Nanobody variants against an actinomycete reductive aminase-like protein

The target is an NADPH-dependent reductive aminase-like C-terminal domain-containing protein from Actinomycetes, possibly just one domain of it: MMWSILNAWLQGTALLRTAGVDAATYAPFAQQIATVVAEWLPGHAEQVDSGSFRAEVSALETDARAMAHLIEESEAAGVNAELPKLFKAMADRSIAAGHGGEQYPVLIEEFGKPGDA

The starting nanobody (VHH) is: EVQLVESGGGVVQPGGSLRLSCAASGFTISEALMYWYRQAAGIERELIASISAPGSIYYVDSVKGRFTISRDNSENTMYLQMNSLRAEDTGLYYCAKLESLTYDFDTGRITLPLVWGQGTLVTVSS

Co-folded model of the target and the binder:
């Protein structure tokens, strides 16, 4: 969890620097965004445990379009886009499996894919 | 009410210098992220420089080393010292203040809403 939060903040910081926004201006704003997202976790946990992923905040396909936009903006600004590309790849596989109308926690199935132990 | 008034524009020869001023009212300039933008005829406004509340400064590459952003907190005024002016520096120069950052959870976009001054014209010609 820690590294994912820090990487997302660094990605946003790198992009906003190209618009003249320094890290000190962005950091408290990023903290507010993280606080709002953290409040979704109890409801998302309930969906993971029940296996029912009804879209209440947004559908996964809406999130994937937002990820595509972030990739495009990052590349146009010369900013590394590996992080949003990783997210987009996971979302695209889940959408191809028919989950585009479901809420984001349906991606738990991407993390649960079997591999050799 | 937030107001920004630019001054100091004029006609100069290539290689010349100008100093632009942005007088701010309705807020404390040292507490805001402040910008200089310029607009040449037929193009969109382009970011030139910024100065943050703690004093971090940004310049685009095309003006780096020629332009200097500064502020005088006692006068609540921001400046742009423009040296070694070129014909391509001709345009309408705006100061701007960042109002706040906003975030759209549906699109993932951060929006940078700015309050603008009226602009001051800089013409670099022989």
């Amino acid at each position: 969890m820690m590294w994912s939060i820090l990487n997302a903040w660094l990605q946003g910081t790198a992009l906003l620097r190209t618009a003249g926004v320094d890290a000190a201006t962005y950091a408290p704003f990023a903290q507010q965004i993280a606080t709002v997202v953290a409040e979704w976790l109890p409801g998302h946990a309930e969906q993971v445990d029940s296996g029912s992923f009804r879209a209440e905040v947004s559908a996964l396909e809406t999130d994937a379009r937002a990820m595509a936009h972030l990739i495009e903006e990052s590349e146009a600004a010369g900013v590394n886009a590996e992080l949003p590309k990783l997210f987009k790849a996971m979302a695209d596989r889940s959408i191809a499996a028919g989950h585009g109308g479901e809420q984001y926690p349906v991606l738990i199935e991407e993390f649960g894919k079997p591999g050799d132990a | 009410e937030v107001q920004l008034v630019e001054s100091g524009g004029g006609v100069v020869q290539p290689g010349g210098s100008l100093r632009l001023s942005c007088a701010a009212s309705g807020f404390t300039i040292s507490e805001a992220l402040m910008y200089w933008y310029r607009q040449a005829a037929g193009i969109e406004r382009e970011l030139i420089a910024s100065i943050s509340a703690p004093g971090s400064i940004y310049y685009v590459d095309s003006v780096k080393g020629r332009f200097t952003i500064s502020r005088d907190n006692s006068e609540n005024t921001m400046y742009l010292q423009m040296n070694s002016l070129r014909a391509e520096d001709t345009g309408l120069y705006y100061c701007a203040k960042l109002e706040s950052l906003t975030y759209d959870f549906d699109t993932g976009r951060i929006t940078l809403p700015l309050v603008w001054g009226q602009g001051t014209l800089v013409t670099v010609s022989s």

The site centres on a short target loop, Gly20 to Asp22, between two helical stretches. The nanobody's Tyr35 and Ser50 hydrogen-bond to the target backbone at Ala19 and Gly20, and its Ser52 to Asp22. CDR3 covers the adjoining hydrophobic helical surface, including target Tyr26, Phe29, Ile33, Val36 and Trp40, and reaches His69 and Glu73.

All structures and binding effects here come from a structure prediction model, so they are plausible estimates rather than measurements. Numbering runs sequentially along each chain and follows no antibody scheme. Each mutant is built on and compared with the reference, the best design so far.

1. Glycine 108 in CDR3 goes to glutamate. The glycine only grazes target Ala66. The mutant is a poorer predicted binder and is set aside. It cannot be placed reliably on the target, so contacts offer no explanation; the loop may need glycine's small size or backbone freedom.

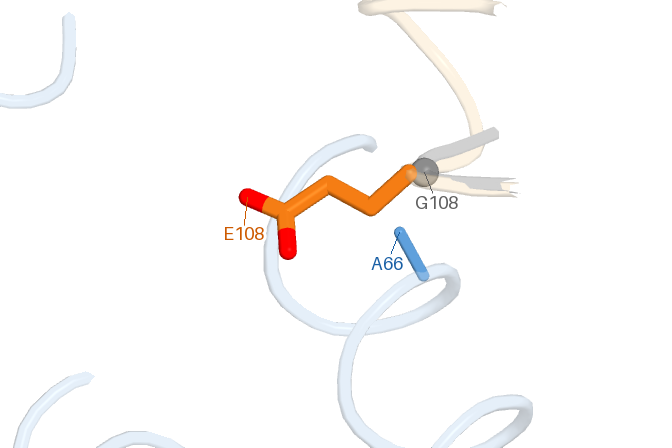
Glycine 108 to glutamate beside target Ala66, with the old residue in gray, the new one in orange and the target in blue. The close-ups each come from a single predicted structure, whose polar contacts are dashed; the text goes by what most predictions agree on, which may be fewer bonds.

2. Three CDR3 mutations come together: leucine 101 to isoleucine, threonine 107 to methionine and arginine 109 to tyrosine. Leu101 rests on target Tyr26 and Phe29, Thr107 brushes Ala66, and Arg109 lies against His69 while forming a salt bridge with Glu73. The combination is predicted to destabilize the complex greatly, and the reference stays. No dependable pose emerges. Tyrosine cannot replace the charge pair, a plausible cost, although the three effects cannot be separated.

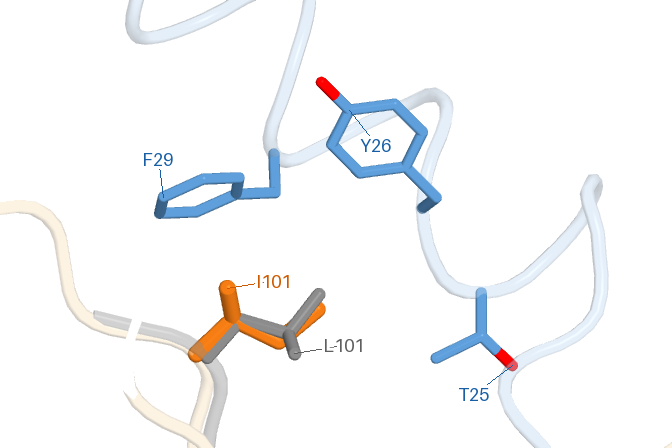
Leucine 101 to isoleucine, with target Thr25, Tyr26 and Phe29.

3. This mutant changes serine 50 to asparagine in CDR2, and leucine 98 to isoleucine and phenylalanine 105 to glutamine in CDR3. Ser50 bonds to the backbone of target Gly20, Leu98 just reaches Thr25, and Phe105 nestles against Ile33, Val36 and Trp40. By the model it is far less likely to bind, and it is dropped. Its placement is uncertain. Putting a polar amide against that hydrophobic patch is an obvious suspect, but either other mutation could contribute.

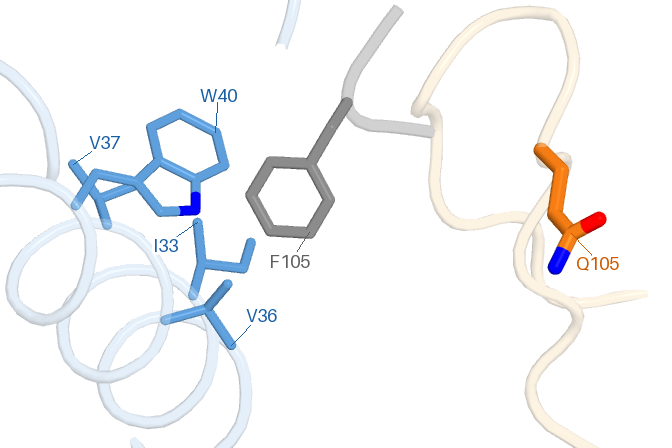
Phenylalanine 105 to glutamine, laid onto the reference pose, with target Ile33, Val36, Val37 and Trp40.

4. Serine 56 to lysine in CDR2 is paired with leucine 98 to histidine. Ser56 sits against target Asp22, while Leu98 has only its marginal contact with Thr25. The mutant is expected to be a much weaker binder and is not kept. Lysine near aspartate might suggest a salt bridge, but there is no trustworthy pose to show one. The long lysine may fit badly, or position 98 may not tolerate a polar ring.

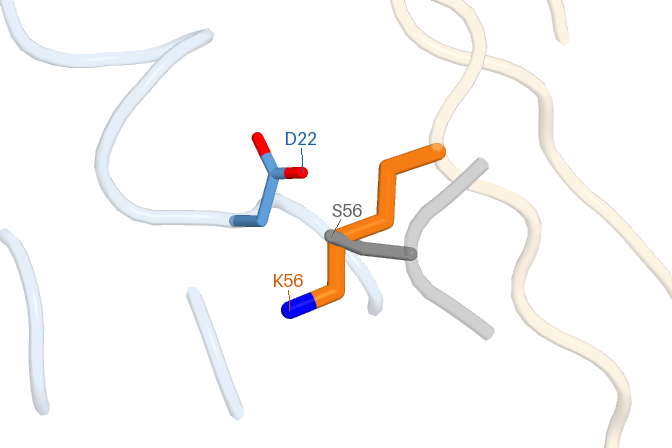
Serine 56 to lysine beside target Asp22.

5. Leucine 33 to alanine in CDR1 accompanies leucine 101 to isoleucine and threonine 102 to serine in CDR3. Leu33 contacts target Val21, Leu101 meets Tyr26 and Phe29, and Thr102 skims Phe29. The modelled interface deteriorates sharply, leaving the reference unchanged. The model settles on no clear arrangement. Lost hydrophobic bulk at 33 or branching near the backbone at 101 could be responsible, though neither is tested alone.

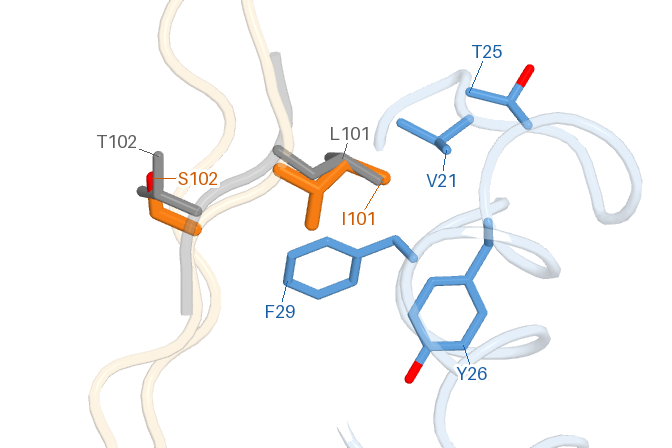
Leucine 101 to isoleucine and threonine 102 to serine, with target Val21, Thr25, Tyr26 and Phe29.

6. Leucine 98 goes to asparagine on its own. This residue, at the start of CDR3, makes only glancing contact with target Thr25. The result is a much poorer predicted binder, so leucine stays. No reliable pose remains, and so small a contact hardly explains the loss. Leu98 may instead support the shape of CDR3, which would also fit the earlier mutants carrying isoleucine or histidine here.

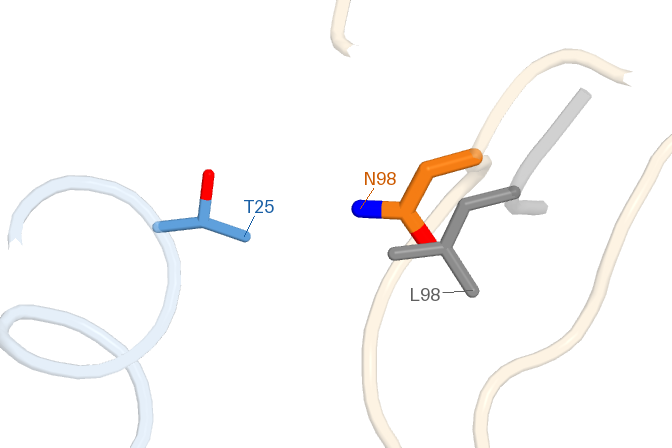
Leucine 98 to asparagine beside target Thr25.

7. Leucine 101, lying against target Tyr26 and Phe29, goes to methionine. The mutation is predicted to stabilize the complex, and this mutant becomes the reference. Met101 keeps the contact with Phe29 and leans on Thr25 in place of Tyr26. A flexible, unbranched hydrophobic chain probably follows this helix surface more closely than a branched one.

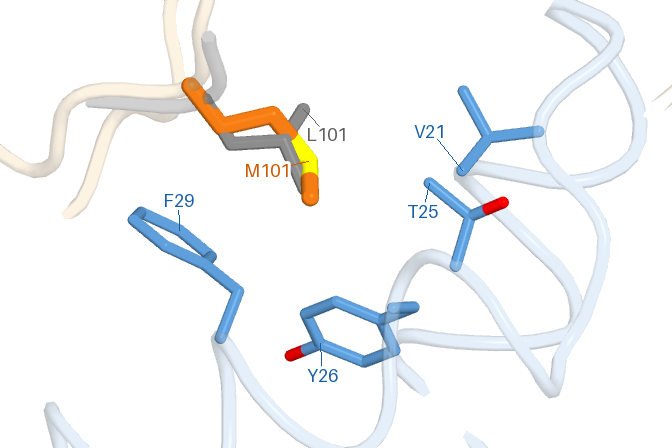
Leucine 101 to methionine, with target Val21, Thr25, Tyr26 and Phe29.

8. Tyrosine 35 to arginine in CDR1 is combined with leucine 112 to isoleucine in CDR3. Tyr35 bonds to the backbone of target Ala19 and covers Gly20, while Leu112 presses on Val21. The modelled interface deteriorates badly, and neither mutation is kept. Arg35 preserves the hydrogen bond but loses the Gly20 packing, and Ile112 merely brushes Leu16 and Val21. The nanobody's Leu33, Leu47 and Ser52 also lose their packing on Val21, Ala19 and Asp22, respectively. One hydrogen bond apparently cannot make up for a looser fit around the loop.

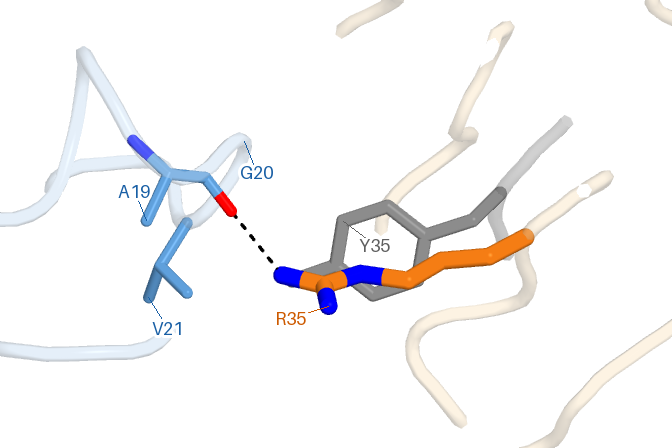
Tyrosine 35 to arginine, with target Ala19, Gly20 and Val21.

9. Methionine 101, which spans target Thr25 and Phe29, goes to tyrosine. This mutant is far less likely to bind, by the model, and methionine is retained. There is no credible pose from which to read new contacts. A rigid ring with a polar tip is probably too bulky for a spot that accommodates leucine and methionine, even with target aromatics nearby.

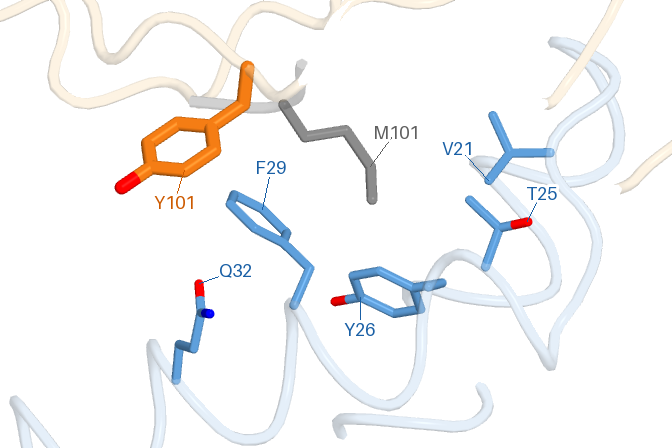
Methionine 101 to tyrosine, laid onto the reference pose, with target Val21, Thr25, Tyr26, Phe29 and Gln32.

10. Alanine 53 to proline in CDR2 joins aspartate 106 to phenylalanine and proline 113 to asparagine in CDR3. Asp106 lightly touches target Thr62 and Ala66, and the other two have no consistent target contact. The mutant is a better predicted binder, and all three mutations pass into the reference. Phe106 lies against Ser58 in a target loop, Pro53 grazes Thr25, and Asn113 still makes no lasting contact. The nanobody's Tyr58 also gains a hydrogen bond to the backbone of target Thr18. The added packing and bond may explain the gain, but no single mutation can be credited.

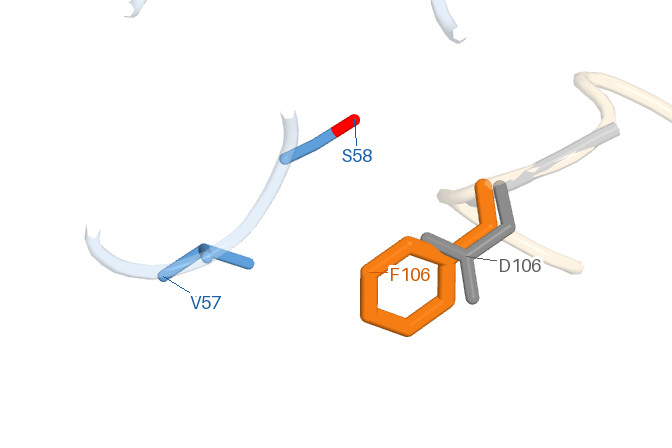
Aspartate 106 to phenylalanine, with target Val57 and Ser58.

11. Within CDR2, proline 53 returns to alanine and serine 56 goes to threonine. Pro53 just reaches target Thr25, and Ser56 rests on Asp22. The modelled interface improves, making this the new reference. Ala53 has no persistent contact, and Thr56 stays against Asp22, so the contacts say little about why. Threonine's extra methyl may tighten the fit, or alanine may relax the loop.

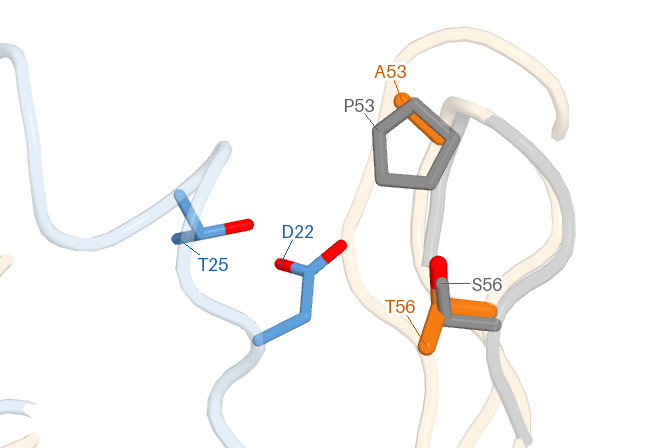
Serine 56 to threonine and proline 53 to alanine, with target Asp22 and Thr25.

12. Methionine 101 goes back to leucine in this newer background, where the methionine still contacts target Thr25 and Phe29. The mutant is expected to be a weaker binder, so Met101 stays. Leu101 holds Phe29 but loses Thr25. This agrees with mutant 7 and suggests that methionine's reach along the helix is useful in both backgrounds.

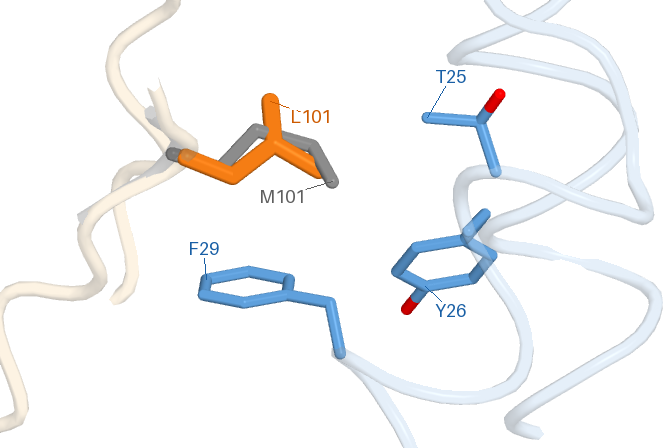
Methionine 101 to leucine, with target Thr25, Tyr26 and Phe29.

13. CDR1 takes two mutations, leucine 33 to asparagine and tyrosine 35 to histidine. Leu33 sits on target Val21, and Tyr35 bonds to the Ala19 backbone while lying over Gly20. The pair is predicted to destabilize the complex and is not carried forward. Asn33 now contacts Thr25 and hydrogen-bonds to it, while His35 keeps Gly20 but loses the Ala19 bond. The nanobody's Ser50 and Tyr58 lose their bonds to the target backbone too, and Tyr58 comes off Gly20. The new polar contact seems a poor exchange for that network.

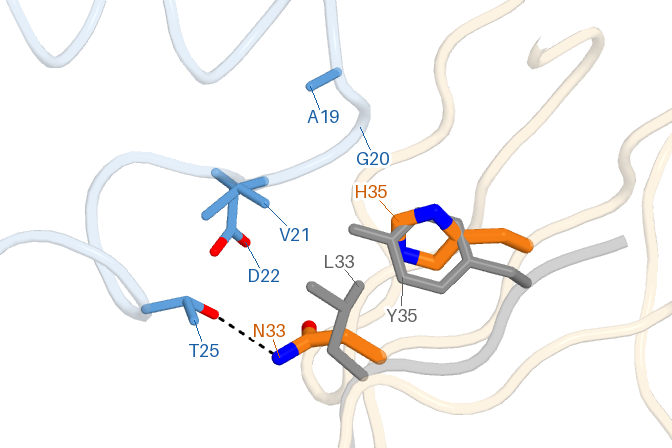
Tyrosine 35 to histidine and leucine 33 to asparagine, with target Ala19, Gly20, Val21, Asp22 and Thr25.

14. Tyrosine 103 in CDR3, whose side chain lies across target Phe29 and Ile33, goes to glycine. The mutant is a far poorer predicted binder, and the reference stands. Gly103 scarcely reaches Phe29, and the nanobody's Ile110 loses its contact with target Tyr26. Removing the ring probably uncovers hydrophobic surface and also lets the loop loosen.

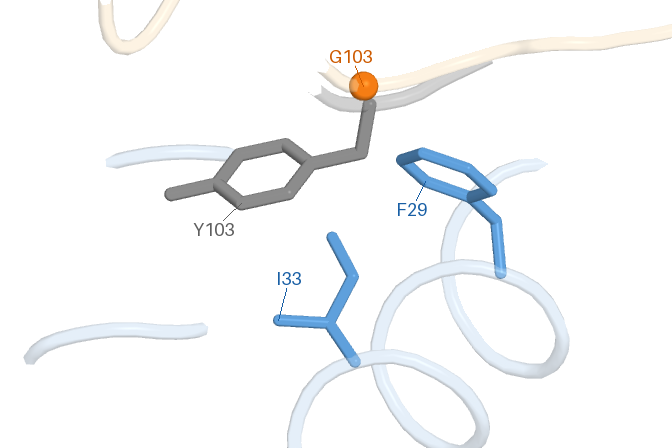
Tyrosine 103 to glycine, with target Phe29 and Ile33.

15. Tyrosine 58 to serine in CDR2 comes with leucine 98 to tyrosine in CDR3. Tyr58 bonds to the backbone of target Thr18 and lies against Thr18 and Gly20, while Leu98 skims Thr25. The mutant is expected to be a much weaker binder and is set aside. The new serine makes no stable contact, although Tyr98 now presses on Thr25 and Met101 gains Tyr26. The Tyr35 bond shifts from target Ala19 to Gly20, Ser50 loses its Gly20 bond, and Leu33 leaves Val21. Extra contact with the helix seems not to repay a disturbed grip on the loop, which either mutation could cause.

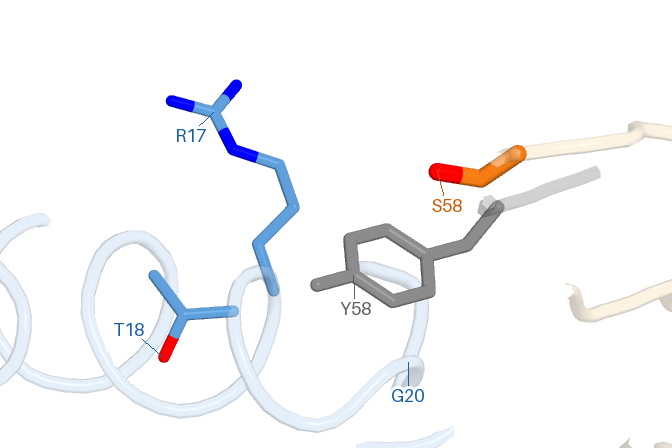
Tyrosine 58 to serine, with target Arg17, Thr18 and Gly20.

The best design overall is mutant 11, a far better predicted binder than the start, with a confidently modelled interface. It carries serine 56 to threonine, leucine 101 to methionine, aspartate 106 to phenylalanine and proline 113 to asparagine. Its sequence is: EVQLVESGGGVVQPGGSLRLSCAASGFTISEALMYWYRQAAGIERELIASISAPGTIYYVDSVKGRFTISRDNSENTMYLQMNSLRAEDTGLYYCAKLESMTYDFFTGRITLNLVWGQGTLVTVSS

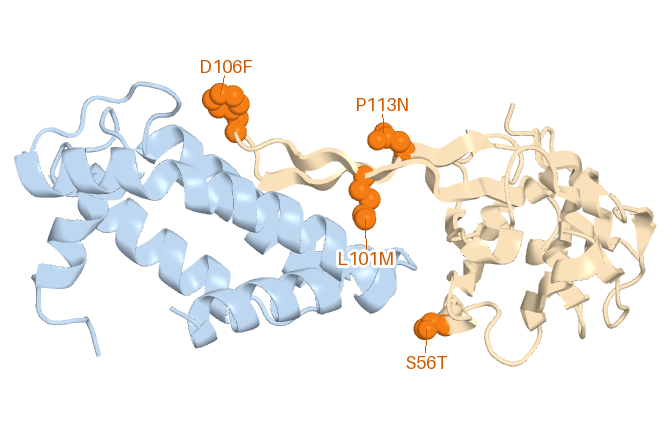
The final complex, with the target in pale blue, the nanobody in pale orange and the side chains that differ from the start as orange spheres.

The predictions favor a binder that holds both the target's short loop and its neighbouring helical surface. Around the loop, they favor nanobody Tyr35, Ser50 and Tyr58 for hydrogen bonds to the target backbone, small hydroxyl side chains at 52 and 56 beside Asp22, and leucines at 33, 47 and 112 against Ala19 and Val21. Along the helix, they favor flexible methionine at 101 and aromatic Tyr103, the contacts best supported by single mutations, together with hydrophobic Phe105 and Ile110. Nanobody Phe106 against target Ser58 and Arg109 paired with Glu73 complete the modelled interface, though neither is tested alone.

The predictions argue against tyrosine at 101, stripping the ring from 103, and trading the loop's hydrogen bonds for scattered new contacts. They also favor keeping Leu98 and Gly108, which hardly meet the target but may shape CDR3.